# Exploring the interface between a minibinder and a CBS domain protein

The target is a bacterial CBS domain-containing protein: MAIARDLLKSKRQDFIVSVPPYATVLEAIKVMADNNVGALLVMQDGKIAGIISERDIVRKVDLLGKISATALVREIMTEKVLYVNASQPIQECMALMTEKRIRHLPVLDGEQLLGVISIGDVLRDAIDEREFIISQLEHYIRAGG

The starting binder has 63 residues: MSNAYFSPEDLRREREFAIREIREVRRIRRNSENGEIRALLLYLLFRYMEQLERVEIVLRQRQ

In silico complex, binder last:
């Protein structure tokens, strides 16, 4: 059965993408966009301080009503971070994310951080990228462009 | 890896999530006057629209 390590390998990401807690939300989104990820680990002094996701940004922008472009990651990040072992079956990772209502899981091998997996990664892995592109084109053609 | 990790209920939940996030992002963006925040929200809108399309593809493939 496929395990968390297998999903990480399919992402073609060879390094950990993170930001410090004092980065701005705008900086974090740019990092997410540049790396095609929906969440970042928040790291301080070699430790995981939290995780910031697209969902965190949407909810906090709505709740605060006044979040400026200078809002800091530490102000909206999720501080309680659950993780899985690299050998954890993907089905168990999905079950954990569903049960805890979270969408991203750091993956560790012993004490070594390998990366982050998400529900979006599982979904993307289930779809041929050529099929996704064809679907997008069909929508444009049928809608008149 | 395959779409076997998604039950029909999982796919329905993911579709509802994407639709809700799209609606919320549009609402927040419509009410924002800050250009940088509006651009950020537009990017997130496209991200959620892509997620919705991926869910729809998986649902279609199972039919």

The binder's opening loop lies against the target's I90, M94, V122 and L123. Its first helix passes the target's R55, R103 and D62, and its second runs from the target's I29 past E54 to I127 and F132.

Every structure and effect described here is computed rather than measured. Each design modifies the running best, initially the starting binder. Swapped residues always belong to the binder, and the residues they touch to the target.

## The opening loop and the two helices

Design 1. L40 rests against I29, while Y48 grazes E54, R55 and V58. Would L40->F/Y48->E strengthen the binder's grip?

Prediction: No, binding stays roughly where it was. F40 also reaches E54 and I57, and E48 forms a salt bridge with R103, but the added contacts bring no net benefit. The starting binder stays.

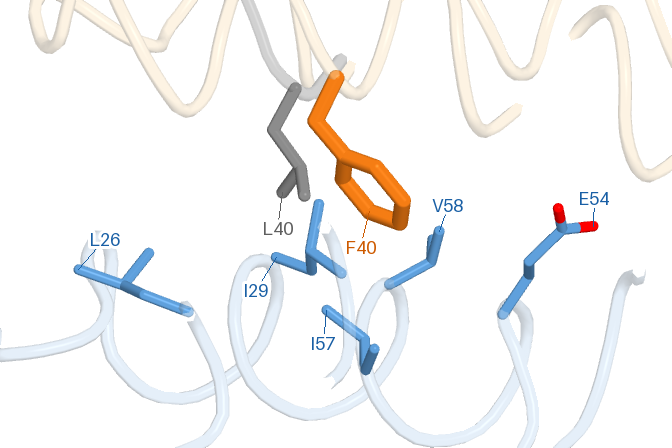
L40->F near the target's I29, E54 and I57, with the old side chain gray, the new one orange and target residues blue. Throughout, dashed lines are the polar contacts of just the one model drawn; the text goes by what most predictions agree on, which may be fewer bonds.

Design 2. M1 nestles among A2, D6, L7, I90 and D125, R13 brushes T98, and V25 meets V58. If M1->E/R13->L/V25->I were the only difference from the running best, would binding remain the same?

Prediction: No, it would decrease. I25 keeps its partner, but E1 and L13 find no lasting contact. Losing methionine's flexible, oily side chain may contribute.

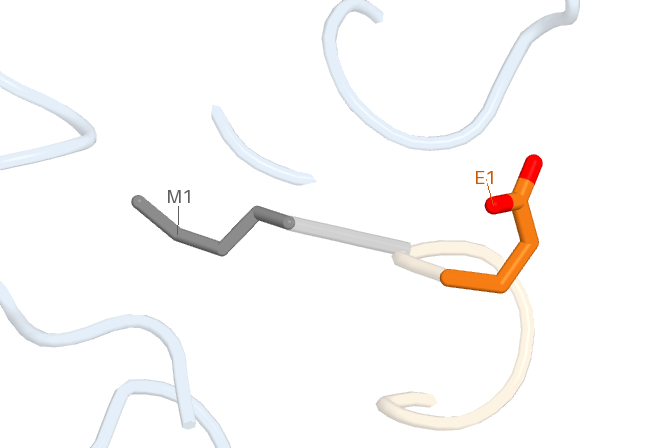
M1->E, with the old binder overlaid on the new pose and no target residue close enough to draw.

Design 3. F17 lies against R55 and R103, and R60 pairs with E131. Does F17->H/R60->K render the binder less effective?

Prediction: Yes, less effective. H17 hydrogen-bonds to R103 but leaves R55, and the shorter K60 drops the salt bridge. Either loss could matter.

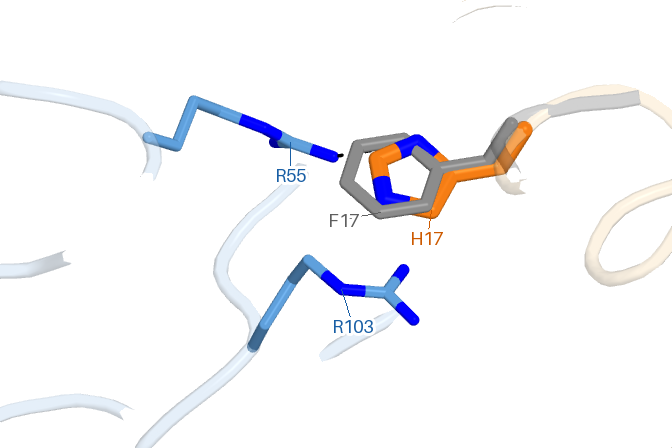
F17->H beside the target's R55 and R103.

Design 4. M1 sits by L7 and I90, F17 by R55 and R103, and V58 by I127. True or false: M1->A/F17->Y/V58->T changes binding very little.

Prediction: False; binding deteriorates sharply, and no reliable pose emerges. Trimming methionine and putting a polar threonine against isoleucine may both weaken hydrophobic contact.

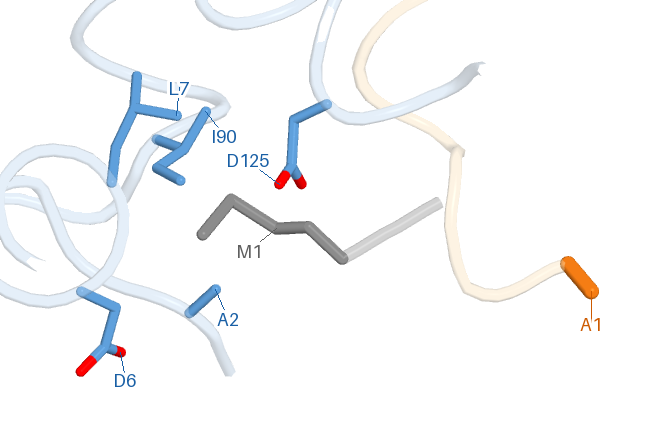
M1->A overlaid on the earlier pose, near the target's A2, D6, L7, I90 and D125.

## Around the target's L123 and F132

Design 5. R13 skims T98, and V55 presses against L123. Would R13->E/V55->T tighten the grip?

Prediction: No, it weakens the grip. E13 has no steady partner, and T55 only grazes L123. Threonine resembles valine in shape, but its hydroxyl probably suits this oily spot poorly.

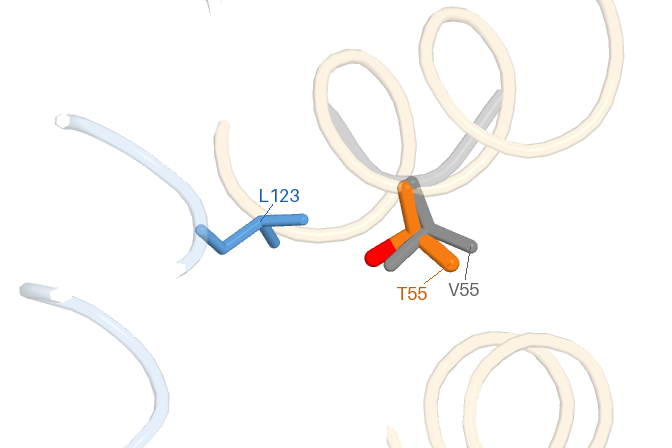
V55->T next to the target's L123.

Design 6. I28 leans on D62, while E53 touches F132 and hydrogen-bonds to S135 and H139. With I28->V/E53->D as the only difference, would binding remain the same?

Prediction: No, it would decrease. V28 still meets D62 and D53 still meets F132, but both hydrogen bonds disappear. Aspartate, one carbon shorter, likely cannot reach.

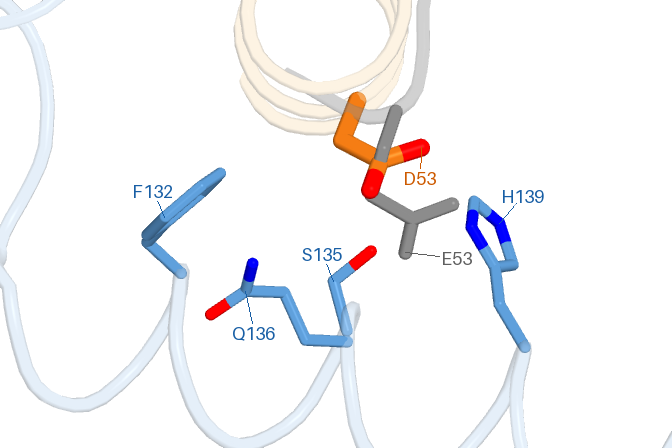
E53->D with the target's F132, S135 and H139.

Design 7. F6 sits among M94, I119, V122 and L123, E14 pairs with R103 and touches I119, and E53 bonds to S135 and H139. Does F6->E/E14->F/E53->Q make the binder less effective?

Prediction: Yes, far less effective, with no dependable pose. Placing a charge in a hydrophobic patch and removing a salt bridge are both plausible causes.

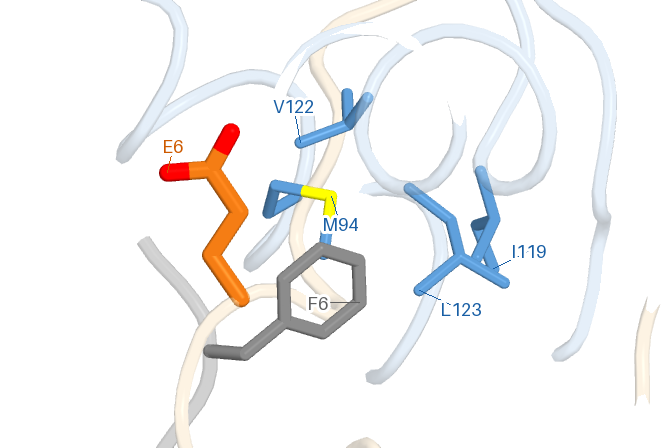
F6->E overlaid on the earlier pose, among the target's M94, I119, V122 and L123.

Design 8. L40 touches I29, while R54 lies along R124, I127 and F132 and pairs with E129. True or false: L40->V/R54->K changes binding very little.

Prediction: True. V40 keeps I29, and K54 lies against L123 and I127 without the E129 salt bridge, which therefore seems dispensable. The running best is still the starting binder.

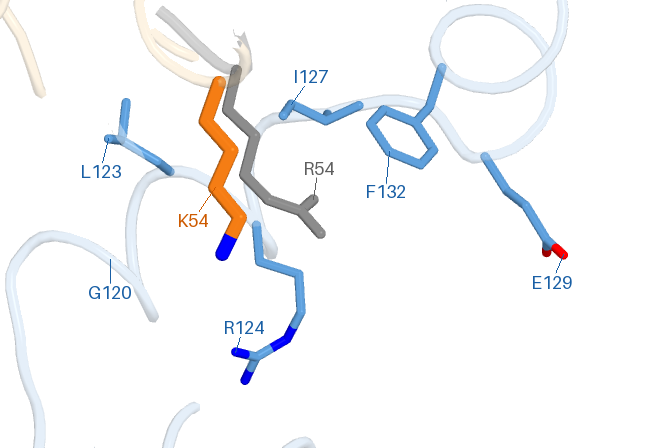
R54->K near the target's L123, R124, I127, E129 and F132.

## The target's arginines and the I29 surface

Design 9. F17 contacts R55 and R103, E21 brushes V58, and E36 skims L26 and A69. Would F17->W/E21->W/E36->Y strengthen the grip?

Prediction: No, it weakens the grip greatly. W17 keeps only R103, W21 meets R55 and V58, and Y36 has no lasting partner. The binder's M1 also loses contacts, so the bulky rings may disturb the overall fit.

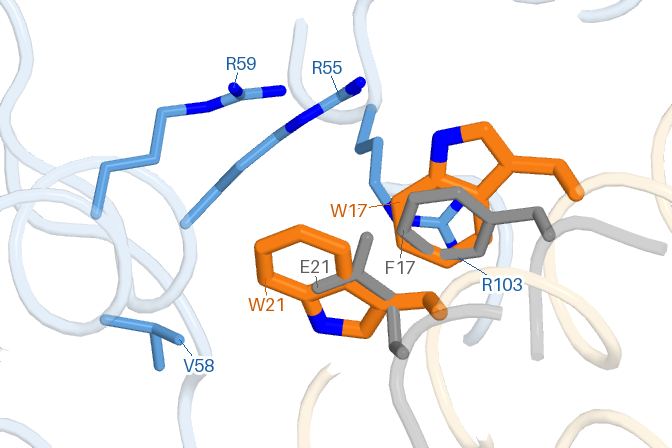
F17->W and E21->W by the target's R55, V58, R59 and R103.

Design 10. I37 just reaches V61 and I67, while R54 lies against R124, I127 and F132 and pairs with E129. If I37->A/R54->P were the only difference, would binding remain the same?

Prediction: No, it would fall steeply, leaving no trustworthy pose. Lysine was tolerated at 54, but proline lacks a backbone hydrogen-bond donor and probably disrupts the helix.

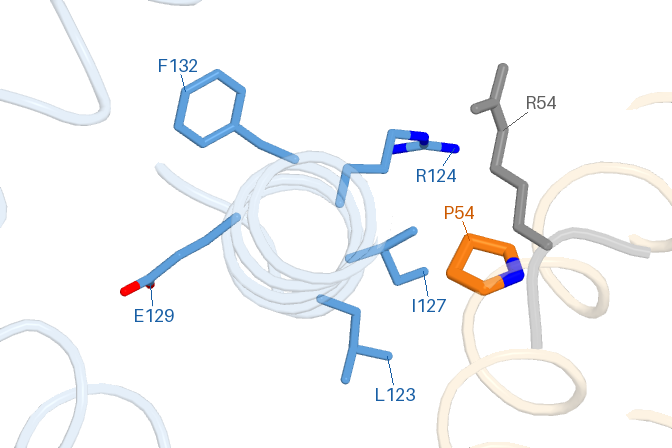
R54->P near the target's L123, R124, I127, E129 and F132.

Design 11. F17 lies against R55 and R103, E24 sits near the like-charged D62, and L40 touches I29. Does F17->Y/E24->A/L40->A render the binder less effective?

Prediction: No, more effective, and this becomes the running best. Y17 keeps both arginines, A40 keeps I29, and A24 removes a likely repulsion. The binder's E36 gains a salt bridge with the target's K30, and its I37 reaches the target's L26, perhaps because the smaller A40 lets the helix settle. No single swap can take the credit, though Y17 alone evidently does not explain design 4.

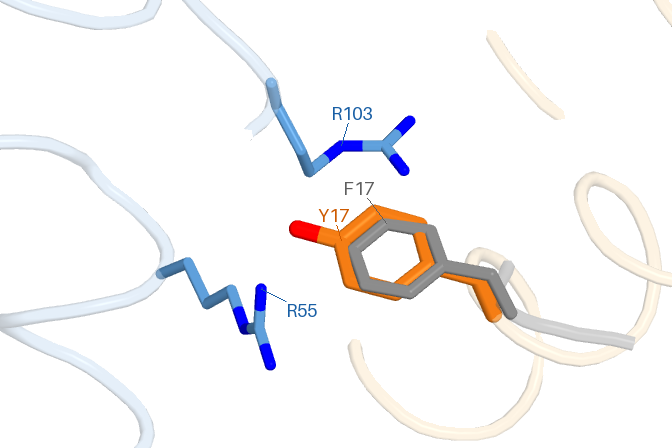
F17->Y beside the target's R55 and R103.

Design 12. E14 pairs with R103 and touches I119, and Y43 rests on A33. True or false: compared with the new running best, E14->V/Y43->E changes binding very little.

Prediction: False; binding deteriorates badly, and the pose becomes uncertain. As in design 7, the acid that paired with R103 is gone, but replacing a ring with a charge beside A33 could also be responsible.

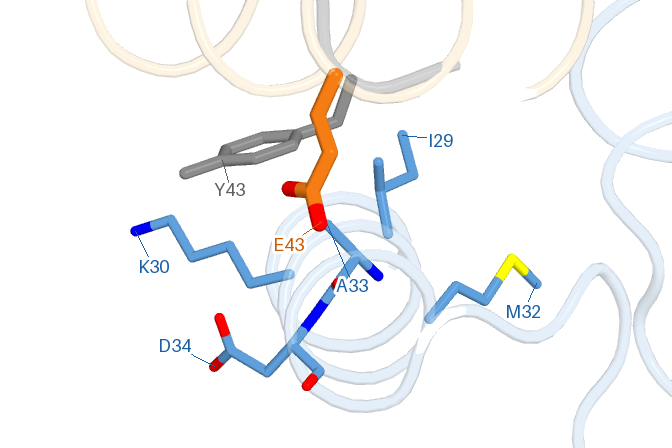
Y43->E overlaid on the earlier pose, near the target's I29, M32 and A33.

Design 13. I37 touches L26, I67 and A69, and Y48 lies against E54. Would I37->F/Y48->F strengthen the grip?

Prediction: Yes, it strengthens binding, and both swaps are carried forward. F37 adds I29 and S68 to its contacts, and F48 adds V58. The rings probably cover these largely nonpolar surfaces more fully.

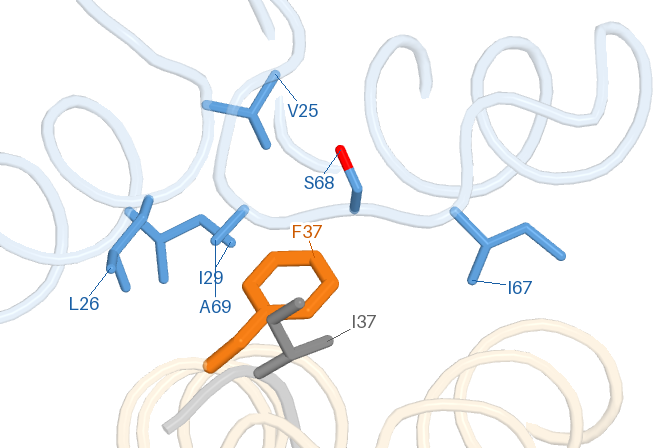
I37->F among the target's L26, I29, I67, S68 and A69.

## Along the target's E131, D62 and A33

Design 14. N31 has no steady partner, and E50 lies against F132. With N31->R/E50->R as the only difference, would binding remain the same?

Prediction: No, it would drop sharply. The binder adopts another pose, with R50 touching I134 and pairing with E138, and R31 grazing T98 and E99. The added positive charge may suit the arginine-rich original site poorly.

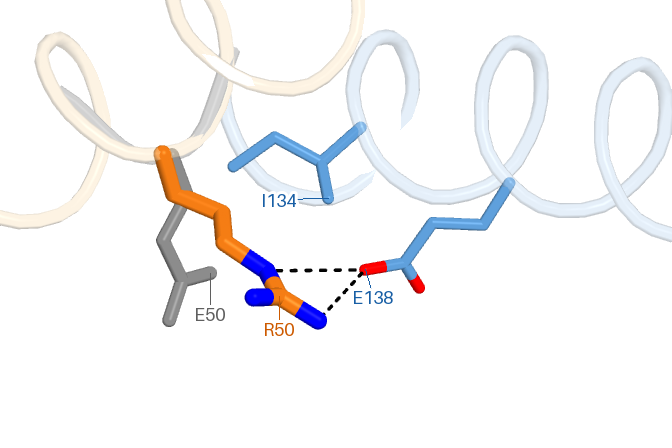
E50->R near the target's I134 and E138, with the old binder overlaid on the new pose.

Design 15. N31 is unengaged, and Q61 hydrogen-bonds to E131. Does N31->R/Q61->R make the binder less effective?

Prediction: Yes, much less effective. The pose changes again: R61 touches I141 and bonds to its backbone, while R31 finds no lasting partner. Arginine might have paired with E131, and the contacts do not explain the move.

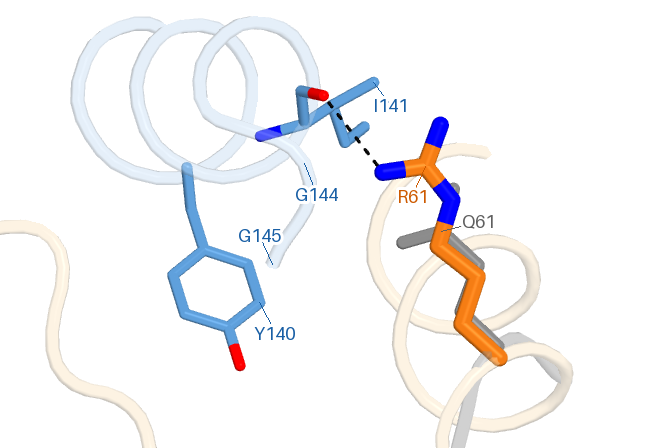
Q61->R near the target's Y140 and I141, with the old binder overlaid on the new pose.

Design 16. I28 contacts V58, V61, D62 and I67, and E50 contacts F132. True or false: I28->A/E50->R changes binding very little.

Prediction: False; binding deteriorates severely. In a different pose, A28 meets T98 and R50 again finds I134 and E138. That repetition casts suspicion on R50, although shrinking I28 also removes hydrophobic bulk.

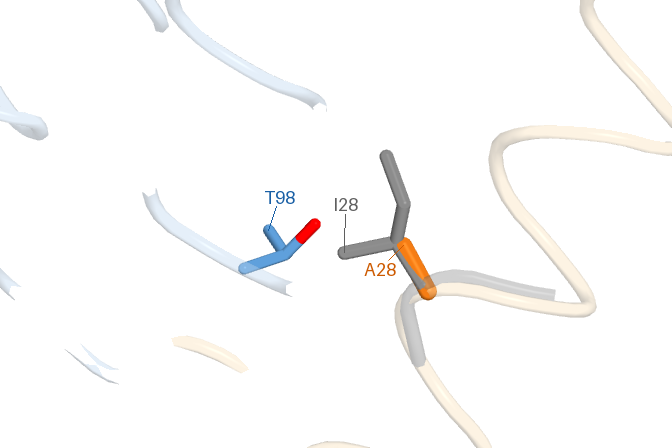
I28->A near the target's T98, with the old binder overlaid on the new pose.

Design 17. Y43 lies on M32 and A33 and hydrogen-bonds to the backbone of M32 and V37, while the binder's V58 touches I127. Would Y43->F/V58->L strengthen the grip?

Prediction: Yes, it strengthens binding, giving a new running best. F43 gives up the hydrogen bonds but keeps M32 and A33 and adds N36, while the longer L58 spans A126 and I127. The ring seems to matter more than its hydroxyl.

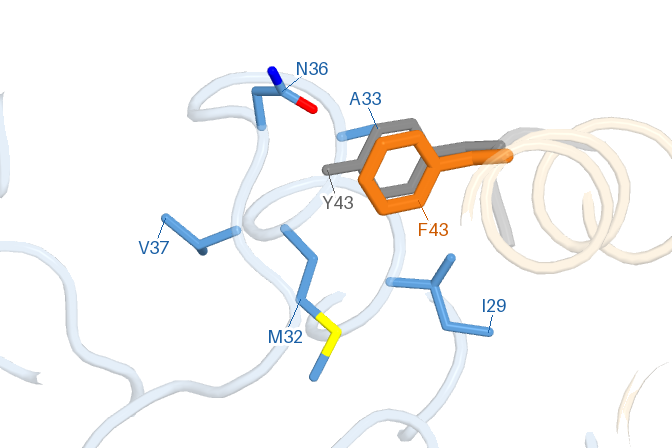
Y43->F beside the target's M32, A33, N36 and V37.

## What this target wants

Design 17 is the best overall, predicted to bind far better than the start, with a confidently modelled interface. It carries F17->Y/E24->A/I37->F/L40->A/Y43->F/Y48->F/V58->L.

Its sequence is: MSNAYFSPEDLRREREYAIREIRAVRRIRRNSENGEFRAALLFLLFRFMEQLERVEILLRQRQ

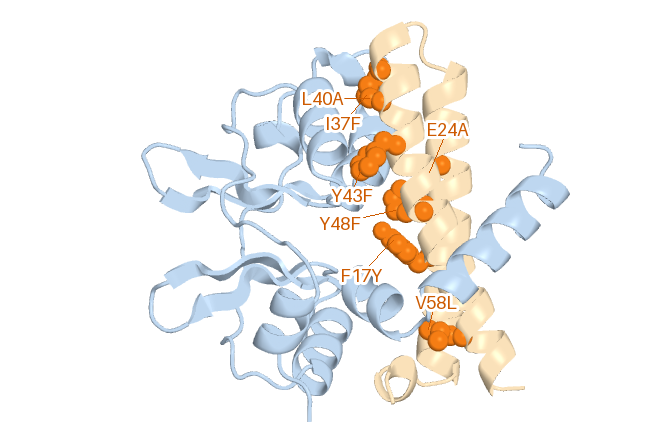
The final complex, with the target pale blue, the binder pale orange and the changed side chains as orange spheres.

Swaps always came in groups, so single-position lessons are inferences. The predictions favor hydrophobic side chains along the binder's second helix: phenylalanine at 37, 43 and 48 over the target's L26, A33 and V58, and V55 and L58 against the target's L123 and I127. They also favor keeping the binder's F6 in the patch around the target's M94, and its I28 beside the target's V58. Binder position 40 accepts several sizes, alanine included.

Among polar partners, the predictions favor the binder's E14 and Y17 at the target's R103, a full-length glutamate at 53 reaching the target's H139, and a neutral residue at 24 near the target's D62.

They disfavor polar or charged replacements at binder positions 6, 43, 55 and 58, proline within the second helix, and the bulky combination tried at 17, 21 and 36. Added arginines at 31, 50 and 61 also look risky, since every design carrying one left the original pose.